Nanobody edits at the interface with a Sel1 repeat protein

The target is a bacterial Sel1 repeat family protein.

Target sequence: MNFEEFKTSLSLQRPPENISAYLKALWFAGKDDWESSHHTAQDIHDKSGSWIHAYLHREEGDTFNANYWYNKAARRMPGYSVQQEWEEIVKELLDTGC

Starting nanobody and first template, numbered sequentially: EVQLVESGGGLVQPGGSLTLSCAASGFTGTIDAMAWYRQAPGKKRELVAGILRDGSTKYMDSVKGRFTISRDNAKNSVYLQMNSLRAEDTAVYYCAAQISDDYEDYYWGQGTLVTVSS

Structure prediction before any mutation:
């Protein structure tokens, strides 16, 4: 699945069945379903899960909590928009086969 | 079980001061971050102040210069010194903590009420 196919999947009512938990979290975020996205991301206990978790707290405006999760992901909070970060995370996950 | 116990809330007049305290227990590892959030009736819970293990702090704009967060790593405690209190500071104040070996979001205390009223 490439990035354009992933974006097109946001028109569906449910996430694609054959994508990772990482991509499901980003799919819910793309649908503006913060609660489902956050629930999915917090169960992913690695640096990529922490990055998604950080993004979600940045999107909601809790930058202190977001910064904690960026540090756990070994990253820094971006200076660019939350929409650009969503695309970056999705592209990174698709490129690594996650 | 991780427990966070707040204290120091109460009734105070505008312009007054209070110190909130929170002690954490029942965990393994270290506390990476501690924070105070507050929630007024009918409003969303919002960050008041946060402090990292390295002493770095963050404050919401409306409390900057009036409130000071500090922590005592040996006691696993966080404090909020609140000066020049205003009616709009009236809320339930919650202690929150994040633990280094844990992927949980915040652990939360039960809250302590601060009422600023004539």
């Amino acid at each position: 699945m490439n990035f354009e196919e992933f974006k097109t999947s946001l028109s569906l009512q449910r996430p694609p069945e054959n994508i990772s938990a990482y991509l499901k979290a980003l799919w819910f975020a793309g649908k503006d379903d913060w609660e489902s996205s956050h629930h999915t991301a917090q169960d992913i206990h690695d640096k990529s899960g922490s990055w998604i978790h950080a993004y979600l707290h940045r999107e909601e405006g809790d930058t202190f909590n977001a910064n904690y999760w960026y540090n756990k992901a070994a990253r820094r909070m971006p200076g660019y928009s939350v929409q650009q970060e969503w695309e970056e995370i999705v592209k990174e996950l698709l490129d690594t086969g996650c | 079980e991780v427990q966070l116990v707040e204290s120091g809330g109460g009734l105070v007049q505008p312009g007054g001061s209070l110190t909130l305290s929170c002690a954490a227990s029942g965990f393994t590892g270290t506390i990476d971050a501690m924070a105070w959030y507050r929630q007024a009736p009918g409003k969303k819970r919002e960050l008041v102040a946060g402090i990292l293990r390295d002493g770095s702090t963050k404050y919401m704009d409306s409390v900057k210069g009036r409130f000071t967060i500090s922590r005592d790593n040996a006691k696993n405690s966080v404090y909020l010194q609140m000066n020049s209190l205003r009616a709009e500071d009236t809320a339930v104040y919650y202690c929150a903590a994040q633990i280094s070996d844990d992927y949980e979001d915040y652990y939360w205390g039960q809250g302590t009420l601060v009422t600023v009223s004539s």

All structures and binding outcomes described here are computational predictions, and none has been measured.

1. The Y103D/Y106F mutant is predicted to bind more weakly than the template. In CDR3, Tyr103 rests against target His45 and Lys72; Asp103 keeps the histidine contact and forms a salt bridge to the lysine. Phe106 stays against target Asn65 and also reaches Phe64, while binder Asp105 gains a hydrogen bond to target His53. These additions may not repay the loss of the ring at 103.

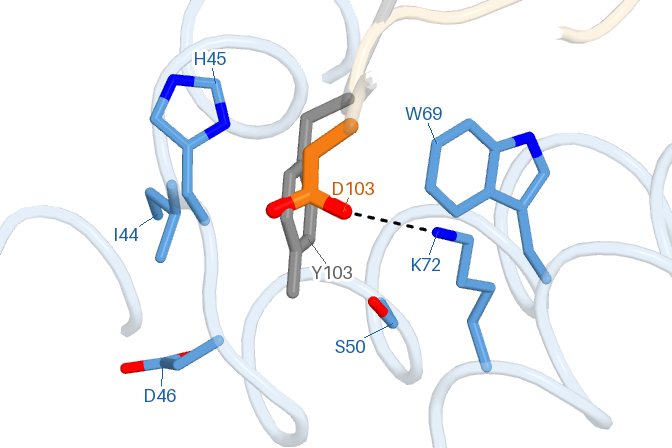
Y103D, with the old side chain gray, the new one orange and target residues, including His45, Asp46 and Lys72, blue. In every panel, a dashed line is a polar contact in that particular model; only those that persist from model to model count as bonds in the text.

2. A35V/L52Y leaves computed binding about the same, and the template is retained. Val35 in CDR1 touches target Phe64, as alanine does. In CDR2, Tyr52 preserves the leucine's contact with Phe64, extends to target Asn67 and Tyr68, and hydrogen bonds to Asn67 and the Phe64 backbone. Framework Tyr37 loses its packing against target Asp62, possibly offsetting these gains.

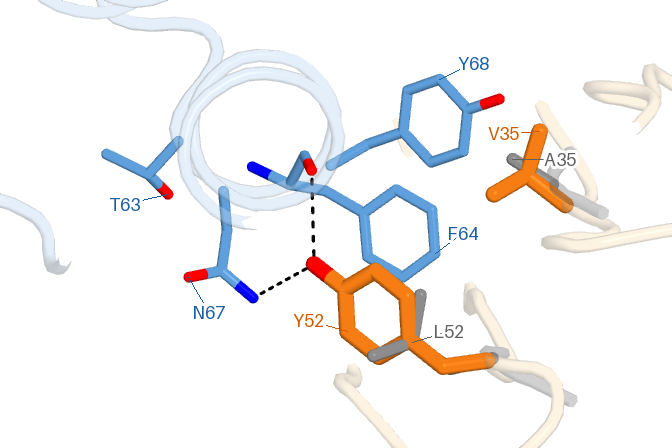
A35V/L52Y with target Thr63, Phe64, Asn67 and Tyr68.

3. I51M/D102I is disfavored by the calculation. In the template, CDR2 Ile51 only grazes target Phe64, and CDR3 Asp102 has marginal contact with target Tyr68 and Lys72. The mutant cannot be placed reliably, and such faint contacts do not explain why.

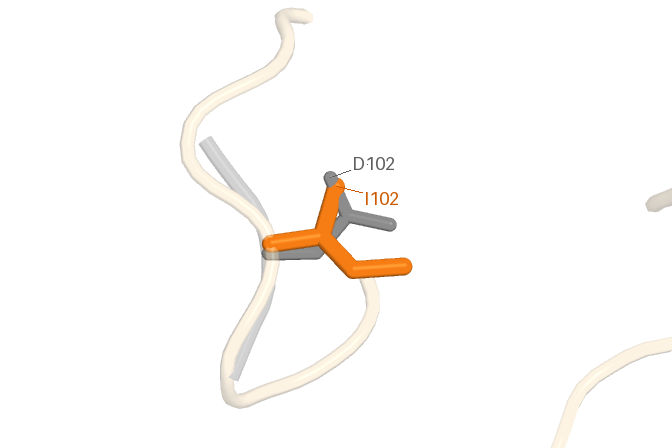
D102I, with no target residue near enough to draw.

4. With Q98Y/D105N, the modelled interface deteriorates sharply. In the template's CDR3, Gln98 hydrogen bonds to target Asn65 and lies against Tyr68, while Asp105 bonds to target His38, His57 and Asn65 and touches His53. No dependable binding geometry emerges for the mutant. A neutral amide may serve the histidine cluster less well than a carboxylate, or tyrosine may be too large at 98.

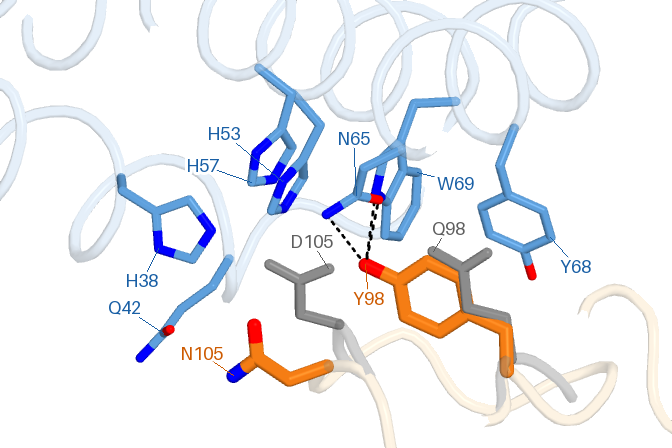
Q98Y/D105N with target residues including His38, His53, His57, Asn65 and Tyr68.

5. I99L/Y103L comes out far behind in the prediction. Ile99 in CDR3 scarcely reaches target Tyr68, whereas binder Tyr103 lies against target His45 and Lys72. The mutant's position on the target is uncertain. Loss of the broad aromatic side chain is a plausible cause, although this pair does not isolate it.

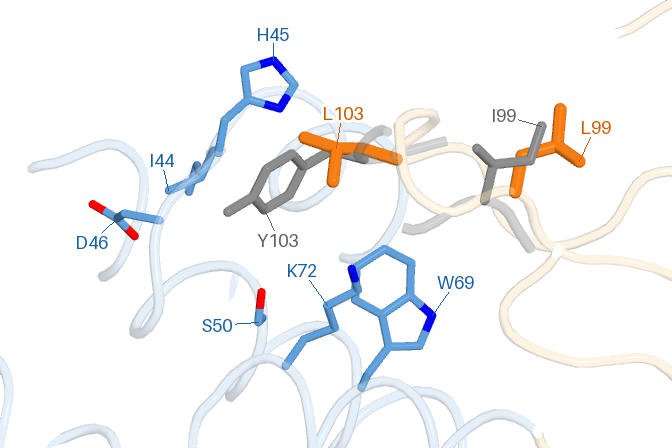
I99L/Y103L with target residues including His45, Trp69 and Lys72.

6. L52N/I99L is predicted to bind more tightly and becomes the template. Asn52 in CDR2 maintains the leucine's contact with target Phe64, and binder residue 99 goes from a glancing contact to a backbone hydrogen bond with target Tyr68. Moving the side-chain branch away from the backbone may let CDR3 settle differently, but neither edit can be credited alone. The result does point to Y103L as the likelier liability in mutant 5.

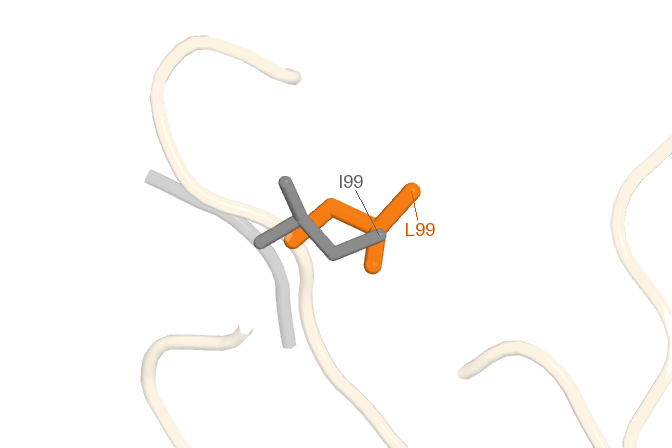
I99L, with no target residue within drawing distance.

7. Computed binding goes down steeply with K58Y/Y103H. In the new template, CDR2 Lys58 lies against target Phe64, and CDR3 Tyr103 spans target His45, Asp46 and Lys72. The mutant yields no trustworthy complex. Histidine may cover that patch less fully than tyrosine, and a rigid ring at 58 may fit less readily than flexible lysine.

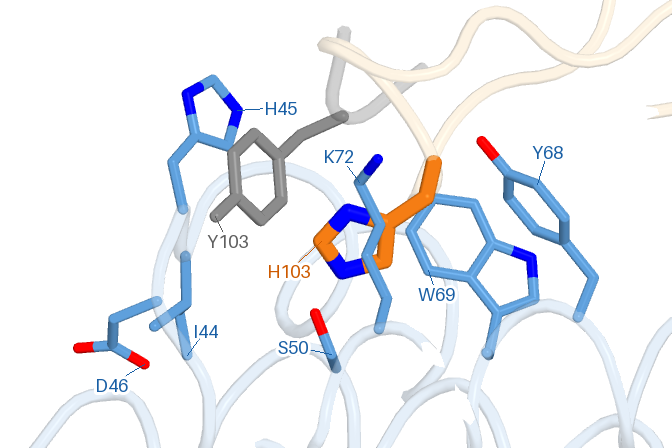
Y103H laid onto the template's pose, with target residues including His45, Asp46 and Lys72.

8. A33D/G50F is strongly disfavored by the calculation. Ala33 in CDR1 sits against target Phe64, which Gly50 in CDR2 just brushes. The mutant's contacts cannot be assigned with confidence. These small residues probably leave room for the target's ring, so aspartate would put a charge against a nonpolar surface and phenylalanine would crowd the space.

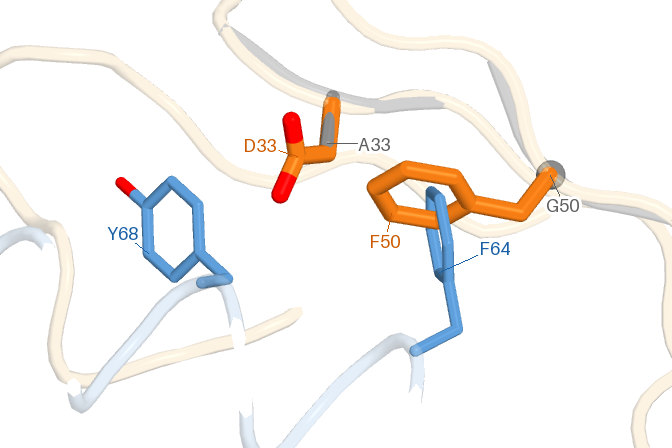
A33D/G50F superimposed on the template's pose, with target Phe64 and Tyr68.

9. The N52L/Q98A mutant is predicted to bind much more weakly. Template Asn52 touches target Phe64, and Gln98 in CDR3 engages target Asn65 and Tyr68; the mutant has no reliable placement. Since the starting design accommodates Leu52, suspicion falls mainly on Ala98, whose methyl group cannot replace the glutamine's hydrogen bond to Asn65.

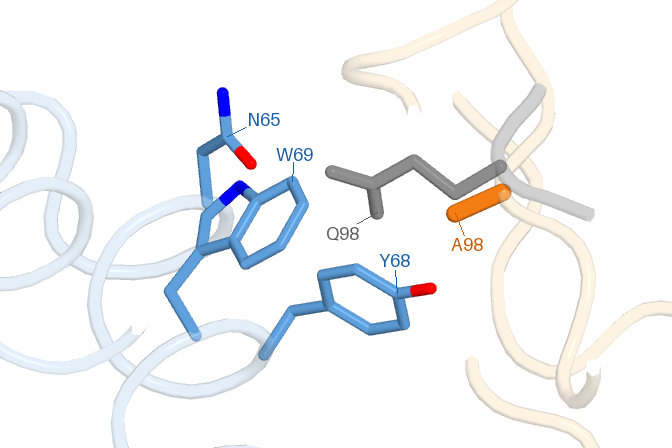
Q98A with target Asn65, Tyr68 and Trp69.

10. K58Y alone comes out far behind in the prediction. The lysine lying against target Phe64 is replaced, and the complex is no longer modelled with confidence. This CDR2 position appears to suit a slender, flexible chain better than a ring, despite its aromatic neighbor. K58Y could therefore account for mutant 7, leaving the effect of Y103H unresolved.

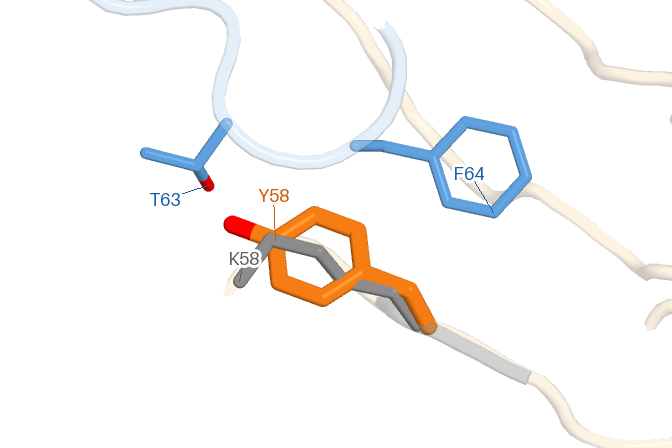
K58Y laid onto the template's pose, with target Thr63 and Phe64.

11. With S100D/E104K, the modelled interface improves, and both CDR3 edits enter the template. Ser100 has no consistent target contact, whereas Asp100 makes a backbone hydrogen bond with target Lys72. Glu104 skims target Trp69, and Lys104 remains peripheral, near Tyr68 and Trp69. Binder Tyr103 now touches Trp69 and binder Asp105 hydrogen bonds to it, although CDR1 Asp32 loses its bond to Tyr68. Neither new charge forms a salt bridge with the target, so the benefit may come from a shift in the loop.

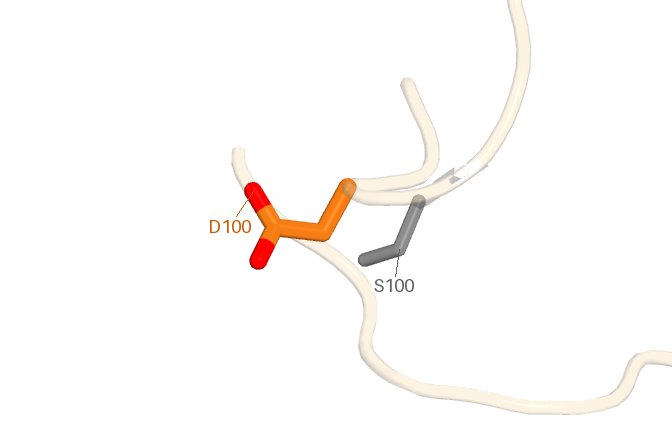
S100D, with no target residue close enough to appear.

12. Q98H is favored by the calculation and is carried forward. In CDR3, His98 preserves the glutamine's hydrogen bond to target Asn65 and its contact with Tyr68, and also meets Trp69. Binder Asp105 gains packing against target His38, while binder Tyr103 gives up its contact with Trp69. The compact, polar imidazole seems to combine hydrogen bonding with aromatic packing, where alanine would offer neither and tyrosine may be too long.

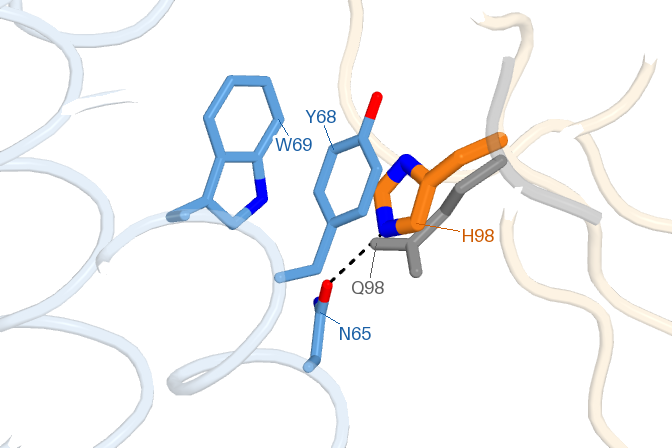
Q98H with target Asn65, Tyr68 and Trp69.

13. For I51F/K58W, computed binding goes down sharply. In CDR2, Phe51 has as little contact with target Phe64 as isoleucine does, and Trp58 takes the lysine's place against that ring. Binder Asp32 regains its hydrogen bond to target Tyr68, but binder Asp105 loses those to target His53 and Trp69. Added bulk may shift the nanobody enough to disturb this polar network, consistent with the poor predicted fit of tyrosine at 58.

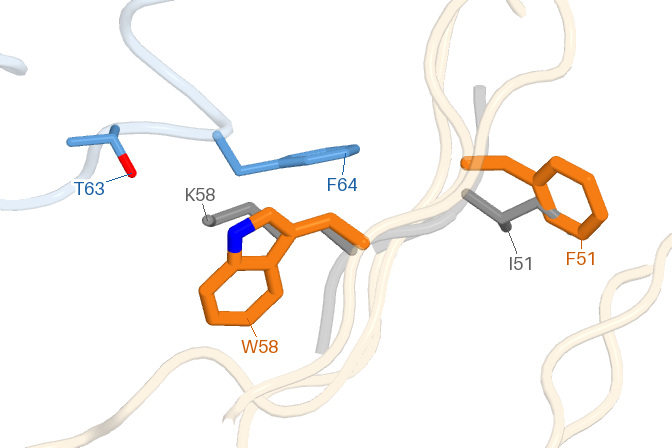
I51F/K58W with target Thr63 and Phe64.

14. G50P is predicted to bind far more weakly. Pro50 in CDR2 presses against target Phe64, which glycine hardly reaches. Binder Tyr37 and His98 also meet Phe64, and His98 gains packing against target Asn65. However, binder Asn52 and Lys58 lose contact with Phe64, as does binder Asp32 with target Tyr68. Proline may displace the target's ring from its seat or distort the binder's backbone.

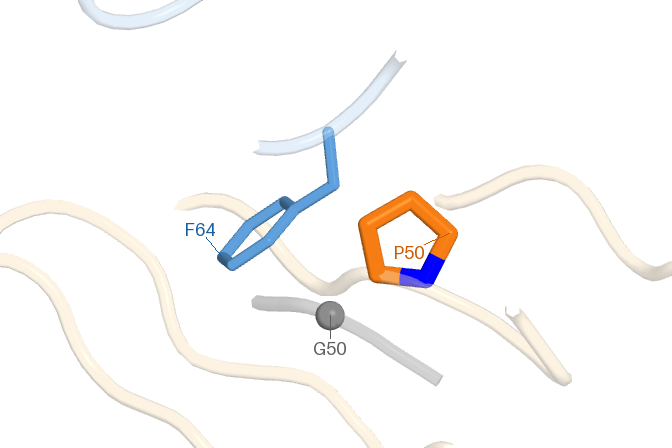
G50P with target Phe64.

15. The modelled interface deteriorates greatly with Y103I. Whereas CDR3 Tyr103 covers target His45, Asp46 and Lys72, isoleucine reaches only His45, and the backbone hydrogen bond between binder Leu99 and target Tyr68 disappears. Hydrophobicity alone seems insufficient here. Reaching Lys72 may matter, which would fit the milder decline of the mutant with a salt-bridging Asp103.

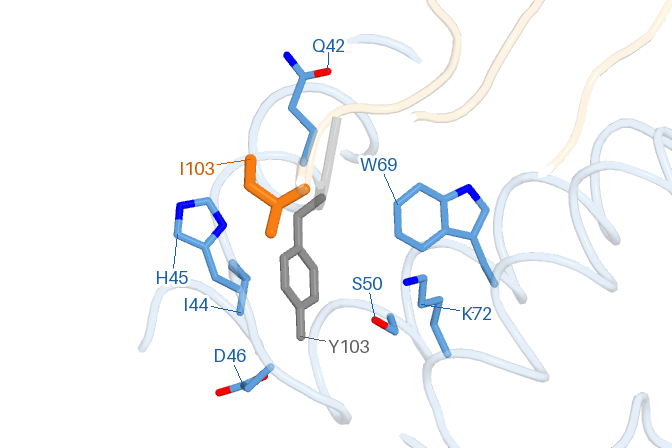
Y103I with target residues including His45, Asp46 and Lys72.

16. D32Y/D102K comes out behind in the prediction. Tyr32 in CDR1 keeps the aspartate's contact with target Tyr68 and adds Asn71. In CDR3, Lys102 makes backbone hydrogen bonds with target Tyr68 and Lys72, which Asp102 only brushes. Binder His98 gains packing against target Asn65 but loses Trp69, and binder Tyr103 and Asp105 lose packing against target Lys72 and His38, respectively. The new contacts appear to come at the expense of more valuable ones.

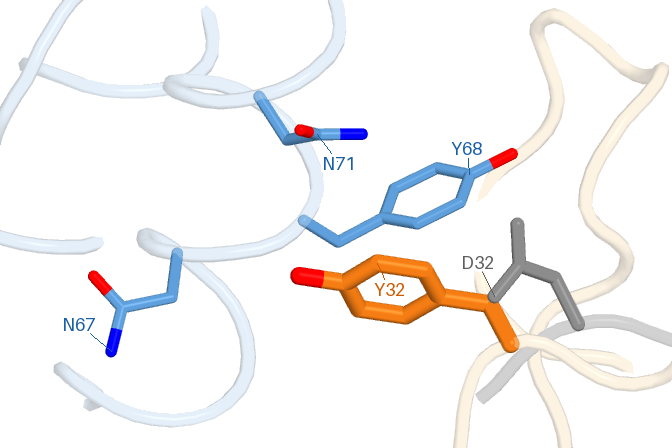
D32Y with target Asn67, Tyr68 and Asn71.

The best design overall is mutant 12, which carries L52N/Q98H/I99L/S100D/E104K. It is predicted to bind much more tightly than the starting nanobody, and its interface is modelled with confidence.

Final sequence: EVQLVESGGGLVQPGGSLTLSCAASGFTGTIDAMAWYRQAPGKKRELVAGINRDGSTKYMDSVKGRFTISRDNAKNSVYLQMNSLRAEDTAVYYCAAHLDDDYKDYYWGQGTLVTVSS

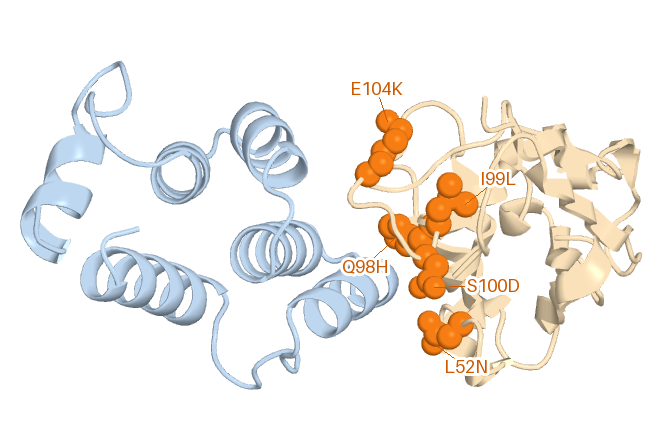
The whole final complex, with the target pale blue, the binder pale orange and side chains that differ from the start as orange spheres.

Around target Phe64, the predictions favor a pocket lined by binder Ala33, Ala35, Leu47, Asn52 and flexible Lys58, with Gly50 leaving room for the ring. Nearby, framework Tyr37 hydrogen bonds to target Asp62. Binder positions 35 and 52 appear to tolerate some variation.

In CDR3, they favor a compact polar ring at 98 for target Asn65, Tyr68 and Trp69, and tyrosine at 103 to span target His45, Asp46 and Lys72. Aspartate at 105 supplies hydrogen bonds to target His38, His53, His57, Asn65 and Trp69. Binder Leu99 and Asp100 add backbone hydrogen bonds with target Tyr68 and Lys72, though their predicted gains are seen only alongside L52N and E104K, respectively.

The clearest binder residues to avoid, each disfavored as a single edit, are proline at 50, tyrosine at 58 and isoleucine at 103. Paired edits argue less directly against charge at 33, aromatic bulk at 50 or 51, alanine or tyrosine at 98, and loss of the carboxylate at 105. Overall, the predictions favor added contacts when the Phe64 pocket and the Asp105 network stay intact.